Target, the carrier domain of nonribosomal peptide synthetase 5 from Aspergillus fumigatus: DLETDTQRVLAVIWADMLGRDLNQTPISPSDRFFELGGHSLLQIKVAQAISKRWNIRPLPLKQVIRHHSLQDLSLAIDELV

Starting antibody Fv: VH: QVQLVQSGAEVKKPGSSVKVSCKASGGSIIDNVISWVRQAPGQGLEWMGWISQEFDLTNYAQKFQGRVIITADESSNTAYMELNSLKSEDTAVYYCAKISFLPSPTDKRELGVVMDIWGQGTMVTVSS VL: DIVLTQTPLSLPVSLGDQASISCRSSQSLLNSNGNTYLHWYLQKPGQSPKLLIYKVSNRYSGVPDRFSGSGSGTDFTLKISRVEAEDLGVYFCSQLSHSGSFTFGAGTKLELK

Predicted starting complex, target first:
């Protein structure tokens, strides 16, 4: 189960980029973007969505992409807001 | 509606470098991922790399790693590809292209990742 | 590295013919996210490549419905139901890898008999 509001919002962002239906195939906090079929160009789309959703400009993408799991990325977002 | 216009043809000697420009109009270079693809005479297409200036992120094809530098300048709305240590086999037309994330008509979350807008190409000839 | 093999390398046709171009991948192109990043481009003589089909079967904006794409896994086909003069040129299949890199097939030249 997702544990925070940041995780829940991020899961929707990932699902939109991955073409995933969260009702059929939920995302857990420990899931990793690349294991779910992500790639570096989709990371750019995720970064744009994060920047827009939390108004983080500029988004420090190199720091952000080190966090491969949903929960780790969510914590990184929380530190930036 | 983004348009890409490239710099003119170049003739270079082996061992030198070339820097090809790709100016965007109808959109901002910073908001777009710009890719570079080359084509030797009578040959197919060869991807070289892409840049996202917005996020200071580049990705280079392994074949060109160490010889290619892809940059972008927001103030001039222009991307650049620099290829160093030129050899005769680097003779080619060099294209810039915009990478786009296209939804499927039946599911808008299913994104295609494509090069849909291309510059006109820049012929680079390397000869002694 | 994923290798895309196109057949035939040259396809002579008469106008009005049906044409079929094959692209075979050395590995499955089905991503674990369910997407298949297999695309088709046309390069007319003296022009830049232009996108025709993305993700196997989706026509890009402005592409006539005489073009269709199909396939899955390792085997993909581009079909032209009735070839017109404007369709002549070199067709490339292309794929996007997990690392965010692109590769292209060697091309198929569609030309008049």
């Amino acid at each position: 189960d997702l544990e925070t509001d940041t995780q829940r919002v991020l899961a929707v962002i990932w699902a939109d980029m991955l073409g995933r239906d969260l009702n059929q195939t939920p995302i857990s906090p420990s899931d990793r973007f690349f294991e779910l079929g992500g790639h570096s160009l989709l990371q750019i789309k995720v970064a744009q969505a994060i920047s827009k959703r939390w108004n983080i400009r500029p988004l420090p993408l190199k720091q952000v992409i080190r966090h491969h799991s949903l929960q780790d990325l969510s914590l990184a977002i929380d530190e930036l807001v | 509606q983004v348009q890409l216009v490239q710099s003119g043809a170049e003739v270079k000697k082996p061992g030198s470098s070339v820097k090809v420009s790709c100016k965007a109009s109808g959109g901002s270079i910073i908001d777009n991922v710009i890719s570079w693809v080359r084509q030797a005479p009578g040959q197919g297409l060869e991807w070289m790399g892409w840049i996202s200036q917005e996020f200071d992120l580049t990705n280079y094809a392994q074949k060109f790693q160490g010889r290619v530098i892809i940059t972008a300048d927001e103030s001039s709305n222009t991307a650049y590809m620099e290829l160093n240590s030129l050899k005769s086999e680097d003779t080619a037309v060099y294209y810039c292209a915009k990478i786009s994330f296209l939804p499927s008509p039946t599911d808008k979350r299913e994104l295609g990742v494509v090069m849909d807008i291309w510059g006109q190409g820049t012929m680079v000839t390397v000869s002694s | 590295d994923i290798v895309l093999t196109q057949t035939p390398l040259s396809l002579p046709v008469s106008l009005g013919d049906q044409a079929s171009i094959s692209c075979r991948s050395s590995q499955s192109l089905l991503n674990s996210n369910g997407n298949t990043y297999l695309h088709w481009y046309l390069q007319k003589p003296g022009q830049s490549p232009k996108l025709l089909i993305y993700k196997v079967s989706n026509r890009y904006s402005g592409v006539p419905d005489r073009f269709s794409g199909s396939g899955s896994g390792t085997d993909f086909t581009l079909k032209i139901s009735r070839v017109e003069a404007e369709d002549l040129g070199v067709y490339f299949c292309s794929q996007l890898s997990h690392s965010g890199s692109f590769t292209f097939g060697a091309g198929t030249k569609l030309e008049l008999k």

The site centred on the target's helical stretch from S40 to Q48, which presented hydrophobic L41 and I44. Around it lay F34 to H39, D16 to R20, and L59 and L61. Binder residues carry VH or VL and are numbered sequentially along each chain; unprefixed residues are the target's. All structures and binding outcomes were computed, not measured. Each variant was built on and compared with the incumbent, the best design so far.

The first substitution was VL L96R, at a CDR-L3 leucine that rested against H39 and L41. The computed result was far weaker binding. No reliable pose emerged, but a charged side chain probably suited the greasy surface of L41 poorly.

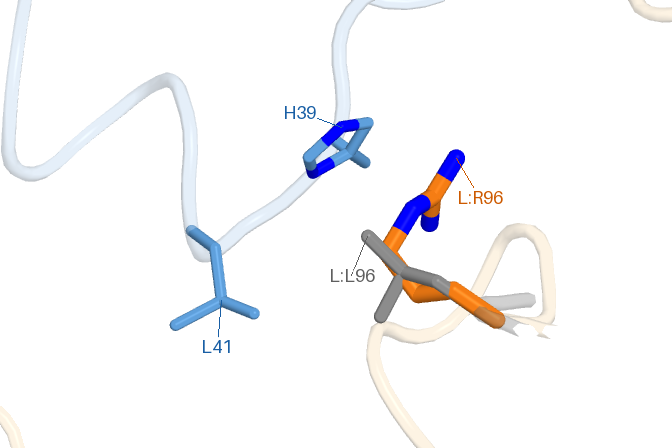
VL L96R is shown near H39 and L41, with the old side chain gray, the new one orange and target residues blue. Each close-up shows one of several predicted models, with close polar atoms joined by dashes; the description keeps to bonds found in a majority of the models.

The next variant combined VH S52W, VH E54Q and VH I99E. In CDR-H2, the serine had touched I44 and the glutamate had hydrogen-bonded to Q48, while the CDR-H3 isoleucine lay against L41. After these substitutions, predicted affinity was much lower. The pose was uncertain; crowding at I44 and charge beside L41 were both plausible causes.

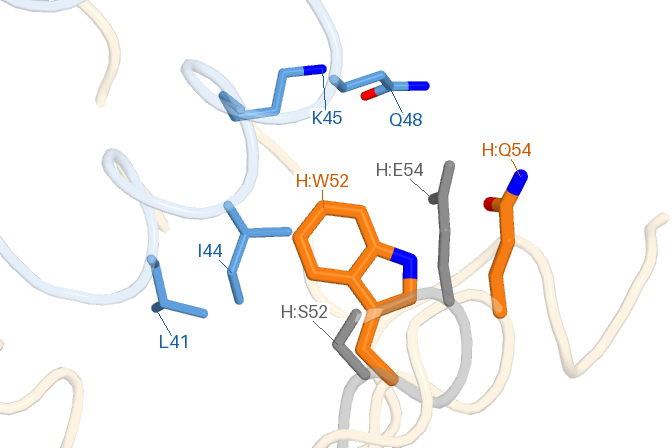
VH S52W and VH E54Q are shown with L41, I44, K45 and Q48.

VH F55A, VH F101D, VL N31Q and VL Y37L came together. VH F55 had covered I44, A47, Q48, L59 and L61, and VH F101 had met L41 and K45. In CDR-L1, VL N31 had touched G37, and VL Y37 had touched H39. With this set, the modelled binder appeared to hold the target far less tightly. It found no dependable pose. Removing so much aromatic surface probably hurt, though no single substitution could be blamed.

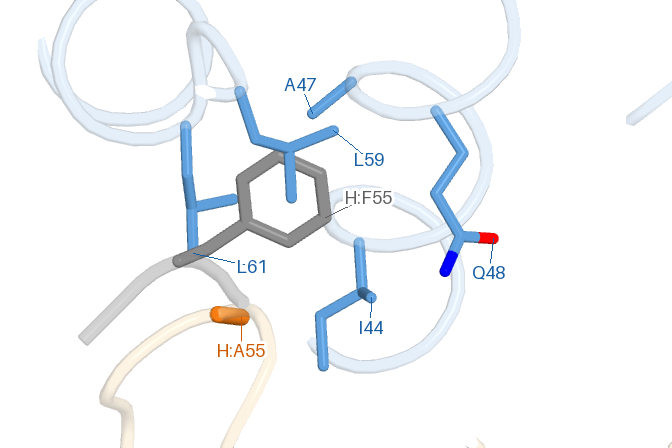
VH F55A is shown with I44, A47, Q48, L59 and L61.

VH R109V replaced a CDR-H3 arginine that lay against D16 and hydrogen-bonded to the R20 backbone. The predicted binding outlook was negative. Valine still touched D16 but could not make the hydrogen bond, and VH V33 lost contact with I44. Giving up these contacts with nothing in return was the likely cost.

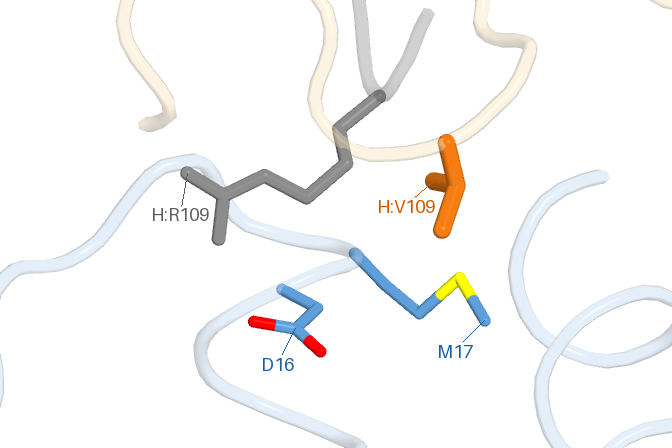
VH R109V is shown near D16 and M17, with the old binder laid onto the new pose.

VH F101Y added a hydroxyl to the CDR-H3 ring that contacted L41 and K45. This variant was predicted to be an improved binder and became the incumbent. Tyrosine retained the packing and added a hydrogen bond to the L41 backbone. The gain probably came from securing a polar contact without sacrificing hydrophobic surface.

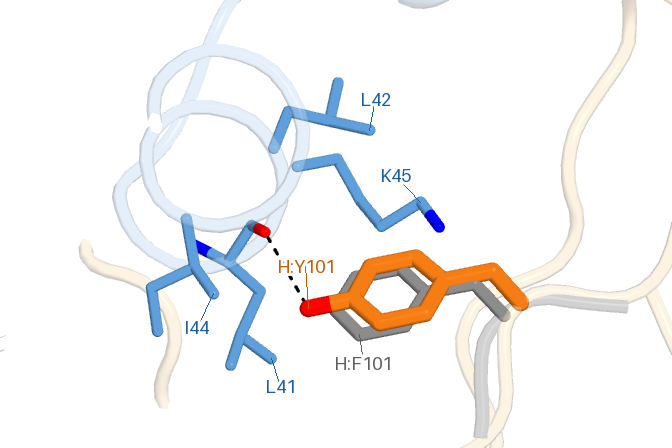
VH F101Y is shown with L41, L42, I44 and K45.

VH V33I, VH T106S, VL N31D and VL Y37E followed. The CDR-H1 valine had touched I44, the threonine had no stable contact, and the asparagine and tyrosine had met G37 and H39, respectively. The calculation gave far weaker binding. VH I33 touched L41 instead of I44, VH S106 stayed free, and both new acids only grazed their partners. VL N33 gained bonds to R20 and the L36 backbone, but VL S32 lost its bond to G37, VH S52 left I44 and VH L111 left M17. This suggested a disturbed CDR-L1, without identifying the culprit.

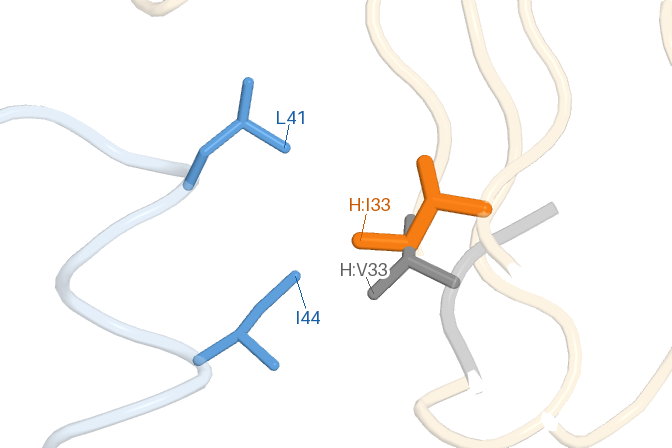
VH V33I is shown with L41 and I44.

VL N31P then changed the asparagine beside G37 on its own. Afterwards, predicted affinity was lower. Proline made no lasting contact, and both VL S32 and VL N33 lost their hydrogen bonds to the G37 backbone, although VH L111 gained contact with L42. Proline restricts backbone geometry and may have bent CDR-L1 away from the target.

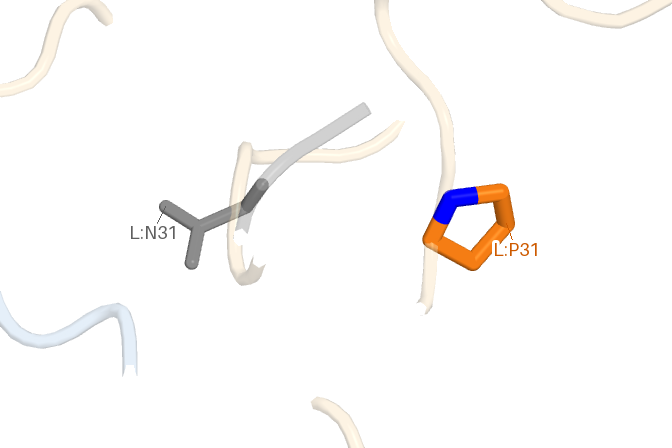
VL N31P is shown with the old binder laid onto the new pose and no target residue close enough to draw.

VL H98Q altered a CDR-L3 histidine that leaned on F34. With it, the modelled binder appeared to bind about as tightly, so the incumbent stayed. Glutamine hydrogen-bonded to the F34 and G38 backbones and touched H39, while VH R109 reached G19. The new bonds may only have offset the lost ring packing and the cost of shedding water.

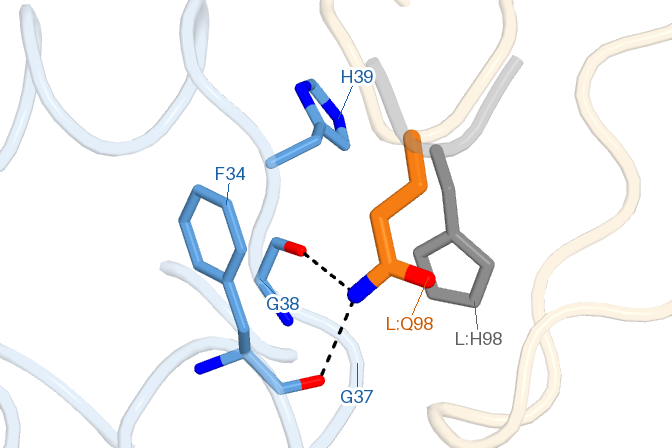
VL H98Q is shown with F34, G37, G38 and H39.

Another variant joined VH I99V, VH R109D, VL L96W and VL S97G. The isoleucine and leucine had flanked L41, and the serine had brushed H39. The arginine had touched D16 and D21 and bonded to the R20 backbone. The computed outlook was strongly negative. No trustworthy pose was found. Aspartate near the acidic D16 and D21 could have been repelled, and tryptophan could have crowded L41.

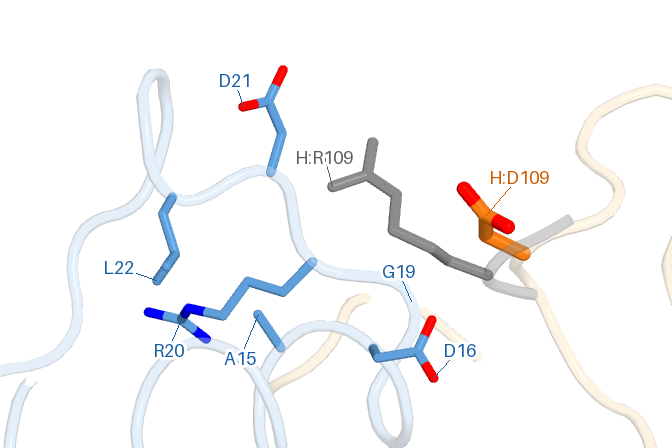
VH R109D is shown with A15, D16 and G19 to L22.

VH R109Y changed that same arginine alone. The variant behaved in the prediction as a severely compromised binder. Tyrosine kept contact with D16 but not with D21 or the R20 backbone, and VH L111 left M17. As with valine, nothing replaced the hydrogen bond. The contacts did not clearly explain the larger penalty, though a rigid ring may have fitted badly.

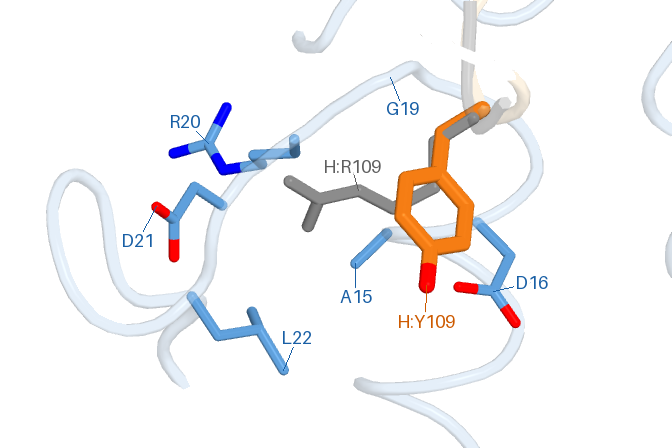
VH R109Y is shown with A15, D16 and G19 to L22.

Next came VH D56W, VL S32N, VL N33K and VL F102W. The aspartate had no persistent contact in the incumbent. The serine and asparagine had bonded to the G37 backbone, the asparagine also touching L18, and the phenylalanine had met L41. Computed binding was essentially unaltered, and the set was not kept. VH W56 and VL N32 made no stable contact, VL K33 touched L36, and VL W102 only skimmed L41. VH W50 left S40, and VH R109 lost D16 and R20. New hydrogen bonds from the main chain may have compensated: VH D31 reached Q48, and VH E110 paired with the L18 backbone.

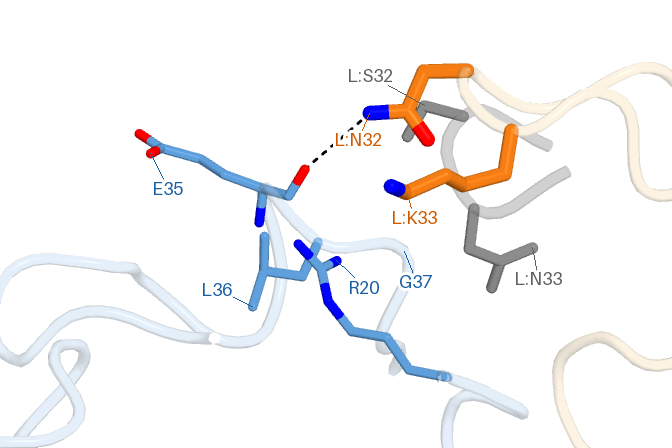
VL N33K and VL S32N are shown with R20, E35, L36 and G37, with the old binder laid onto the new pose.

VH F55I, VH D56V, VL N33D and VL Y37I revisited the phenylalanine spanning the I44 to L61 patch, its unengaged neighbour, and the residues facing G37 and H39. After these substitutions, predicted affinity fell sharply. VH I55 kept I44, L59 and L61 but missed A47 and Q48, and neither VH V56 nor VL I37 engaged the target. VL D33 traded its contacts for a salt bridge with R20. VH V33 and VH S52 also left I44, and VH W50 left S40, so thinner packing along the helix probably outweighed the new charge pair.

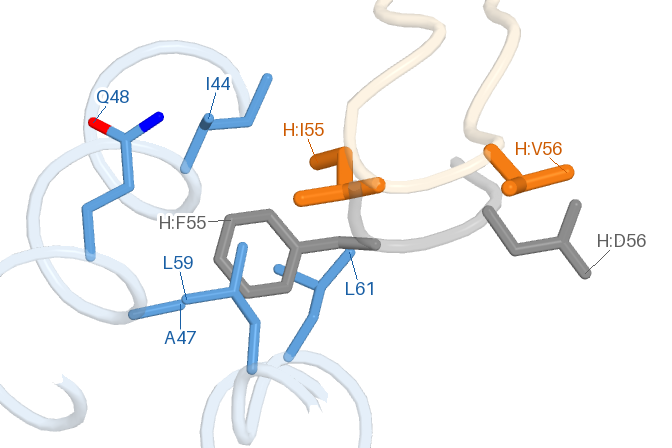
VH F55I and VH D56V are shown with I44, A47, Q48, L59 and L61.

VH V33I, VL Y37E and VL H98Q were then combined, at residues that had touched I44, H39 and F34, respectively. With them, the modelled binder appeared to bind more tightly, and it became the incumbent. VH I33 spanned L41 and I44, and VL E37 hydrogen-bonded to H39. VL Q98 bonded to the F34 and G38 backbones and, through its own backbone, to S40. VH V113 also reached H39 and VL N33 bonded to the L18 backbone, while VH W50, VH S52 and VH L111 lost contacts.

Polar partners around H39 and broader cover of the helix may have reinforced each other. The earlier poor result with VH V33I and VL Y37E thus probably reflected their companions, VL N31D or VH T106S, or the absence of VL H98Q.

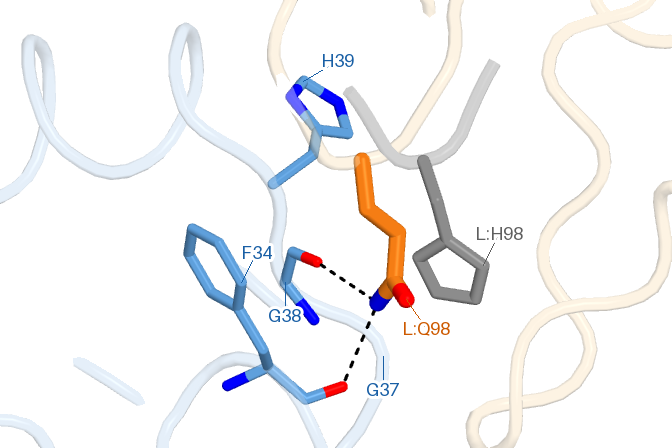
VL H98Q is shown with F34, G37, G38 and H39.

VH R109G, VH E110Q, VL S32G and VL S101V were made on this new incumbent. The arginine had contacted D16 and the R20 backbone, and the glutamate had grazed G19. VL S32 had bonded to the E35 and G37 backbones, while VL S101 had no stable contact. The predicted outlook was positive, and the set was carried forward.

Both glycines made only glancing contacts, and VL V101 made none that lasted. VH Q110, however, lay against L18 and bonded to its backbone, VH L111 paired backbones with M17, and VH L57 reached L61. Small contacts from VL N33 and VL Q98 were lost. Glycine may have let CDR-H3 settle against M17 and L18, replacing the arginine's anchor as valine and tyrosine had not, but no substitution was isolated.

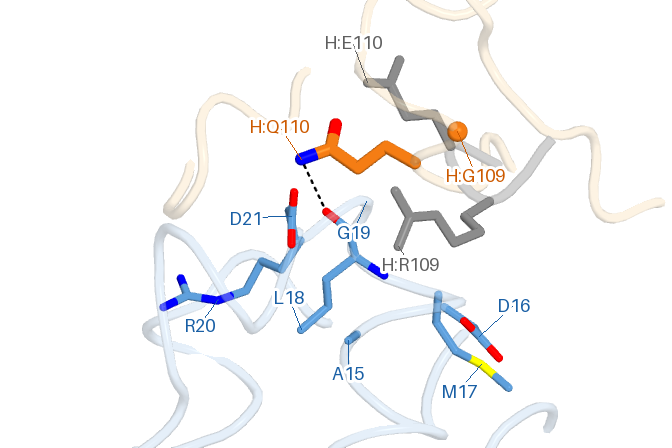
VH R109G and VH E110Q are shown with A15 to D21.

VL G32A, VL L96K and VL Q98K changed the glycine skimming E35 to G37, the leucine on L41, and the glutamine bonded to F34, G38 and S40. This variant was predicted to be a badly compromised binder. VL A32 made little contact, VL K96 lay against H39 and L41, and VL K98 kept only the backbone bond to S40. VH Q110 shifted toward G37 and L42, the bonds from CDR-H3 to the M17 and L18 backbones disappeared, and VH V113 left H39. Charge beside L41, as with VL L96R, and the loss of the glutamine's side-chain bonds were the likely problems.

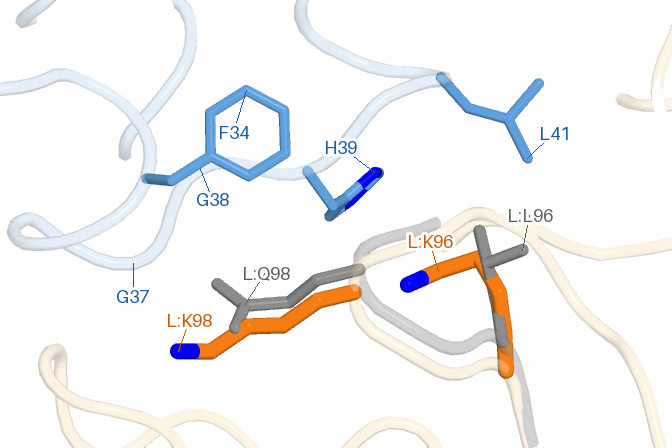
VL Q98K and VL L96K are shown with F34, G37, G38, H39 and L41.

The best design carried VH V33I, VH F101Y, VH R109G and VH E110Q, together with VL S32G, VL Y37E, VL H98Q and VL S101V. It had a confidently modelled interface and was predicted to bind far better than the start.

Final sequence: VH: QVQLVQSGAEVKKPGSSVKVSCKASGGSIIDNIISWVRQAPGQGLEWMGWISQEFDLTNYAQKFQGRVIITADESSNTAYMELNSLKSEDTAVYYCAKISYLPSPTDKGQLGVVMDIWGQGTMVTVSS VL: DIVLTQTPLSLPVSLGDQASISCRSSQSLLNGNGNTELHWYLQKPGQSPKLLIYKVSNRYSGVPDRFSGSGSGTDFTLKISRVEAEDLGVYFCSQLSQSGVFTFGAGTKLELK

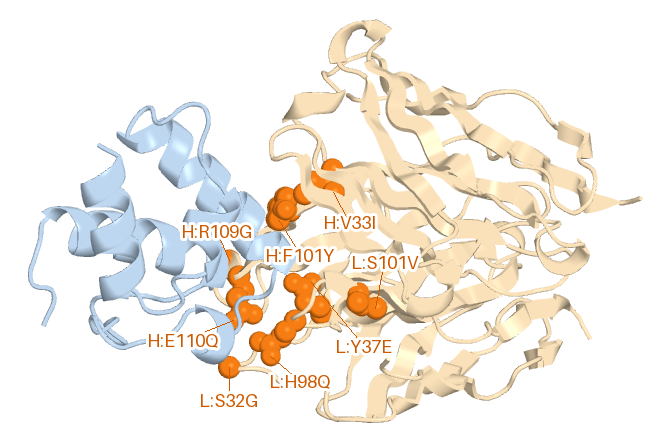
The whole final complex is shown with the target pale blue, the binder pale orange and side chains that differ from the start as orange spheres.

The predictions favored hydrophobic cover for L41 and I44, supplied by VH I33, VH W50, VH L57, VH V113, VL L96 and VL F102, with the ring of VH F55 extending toward L59 and L61. Tyrosine at VH 101, which both packed and bonded to the L41 backbone, gave the only gain traced to a single substitution. Around this core, they favored well-placed hydrogen bonds, at least in combination: VL E37 to H39, VL Q98 to the F34 to S40 backbone, and VH Q110 and VH L111 to the L18 and M17 backbones.

They disfavored charge at VL 96, proline at VL 31, and valine or tyrosine at VH 109, where the arginine seemed dispensable only when another anchor took over. Combinations that shrank VH F55 or put acids beside L41 also fared poorly.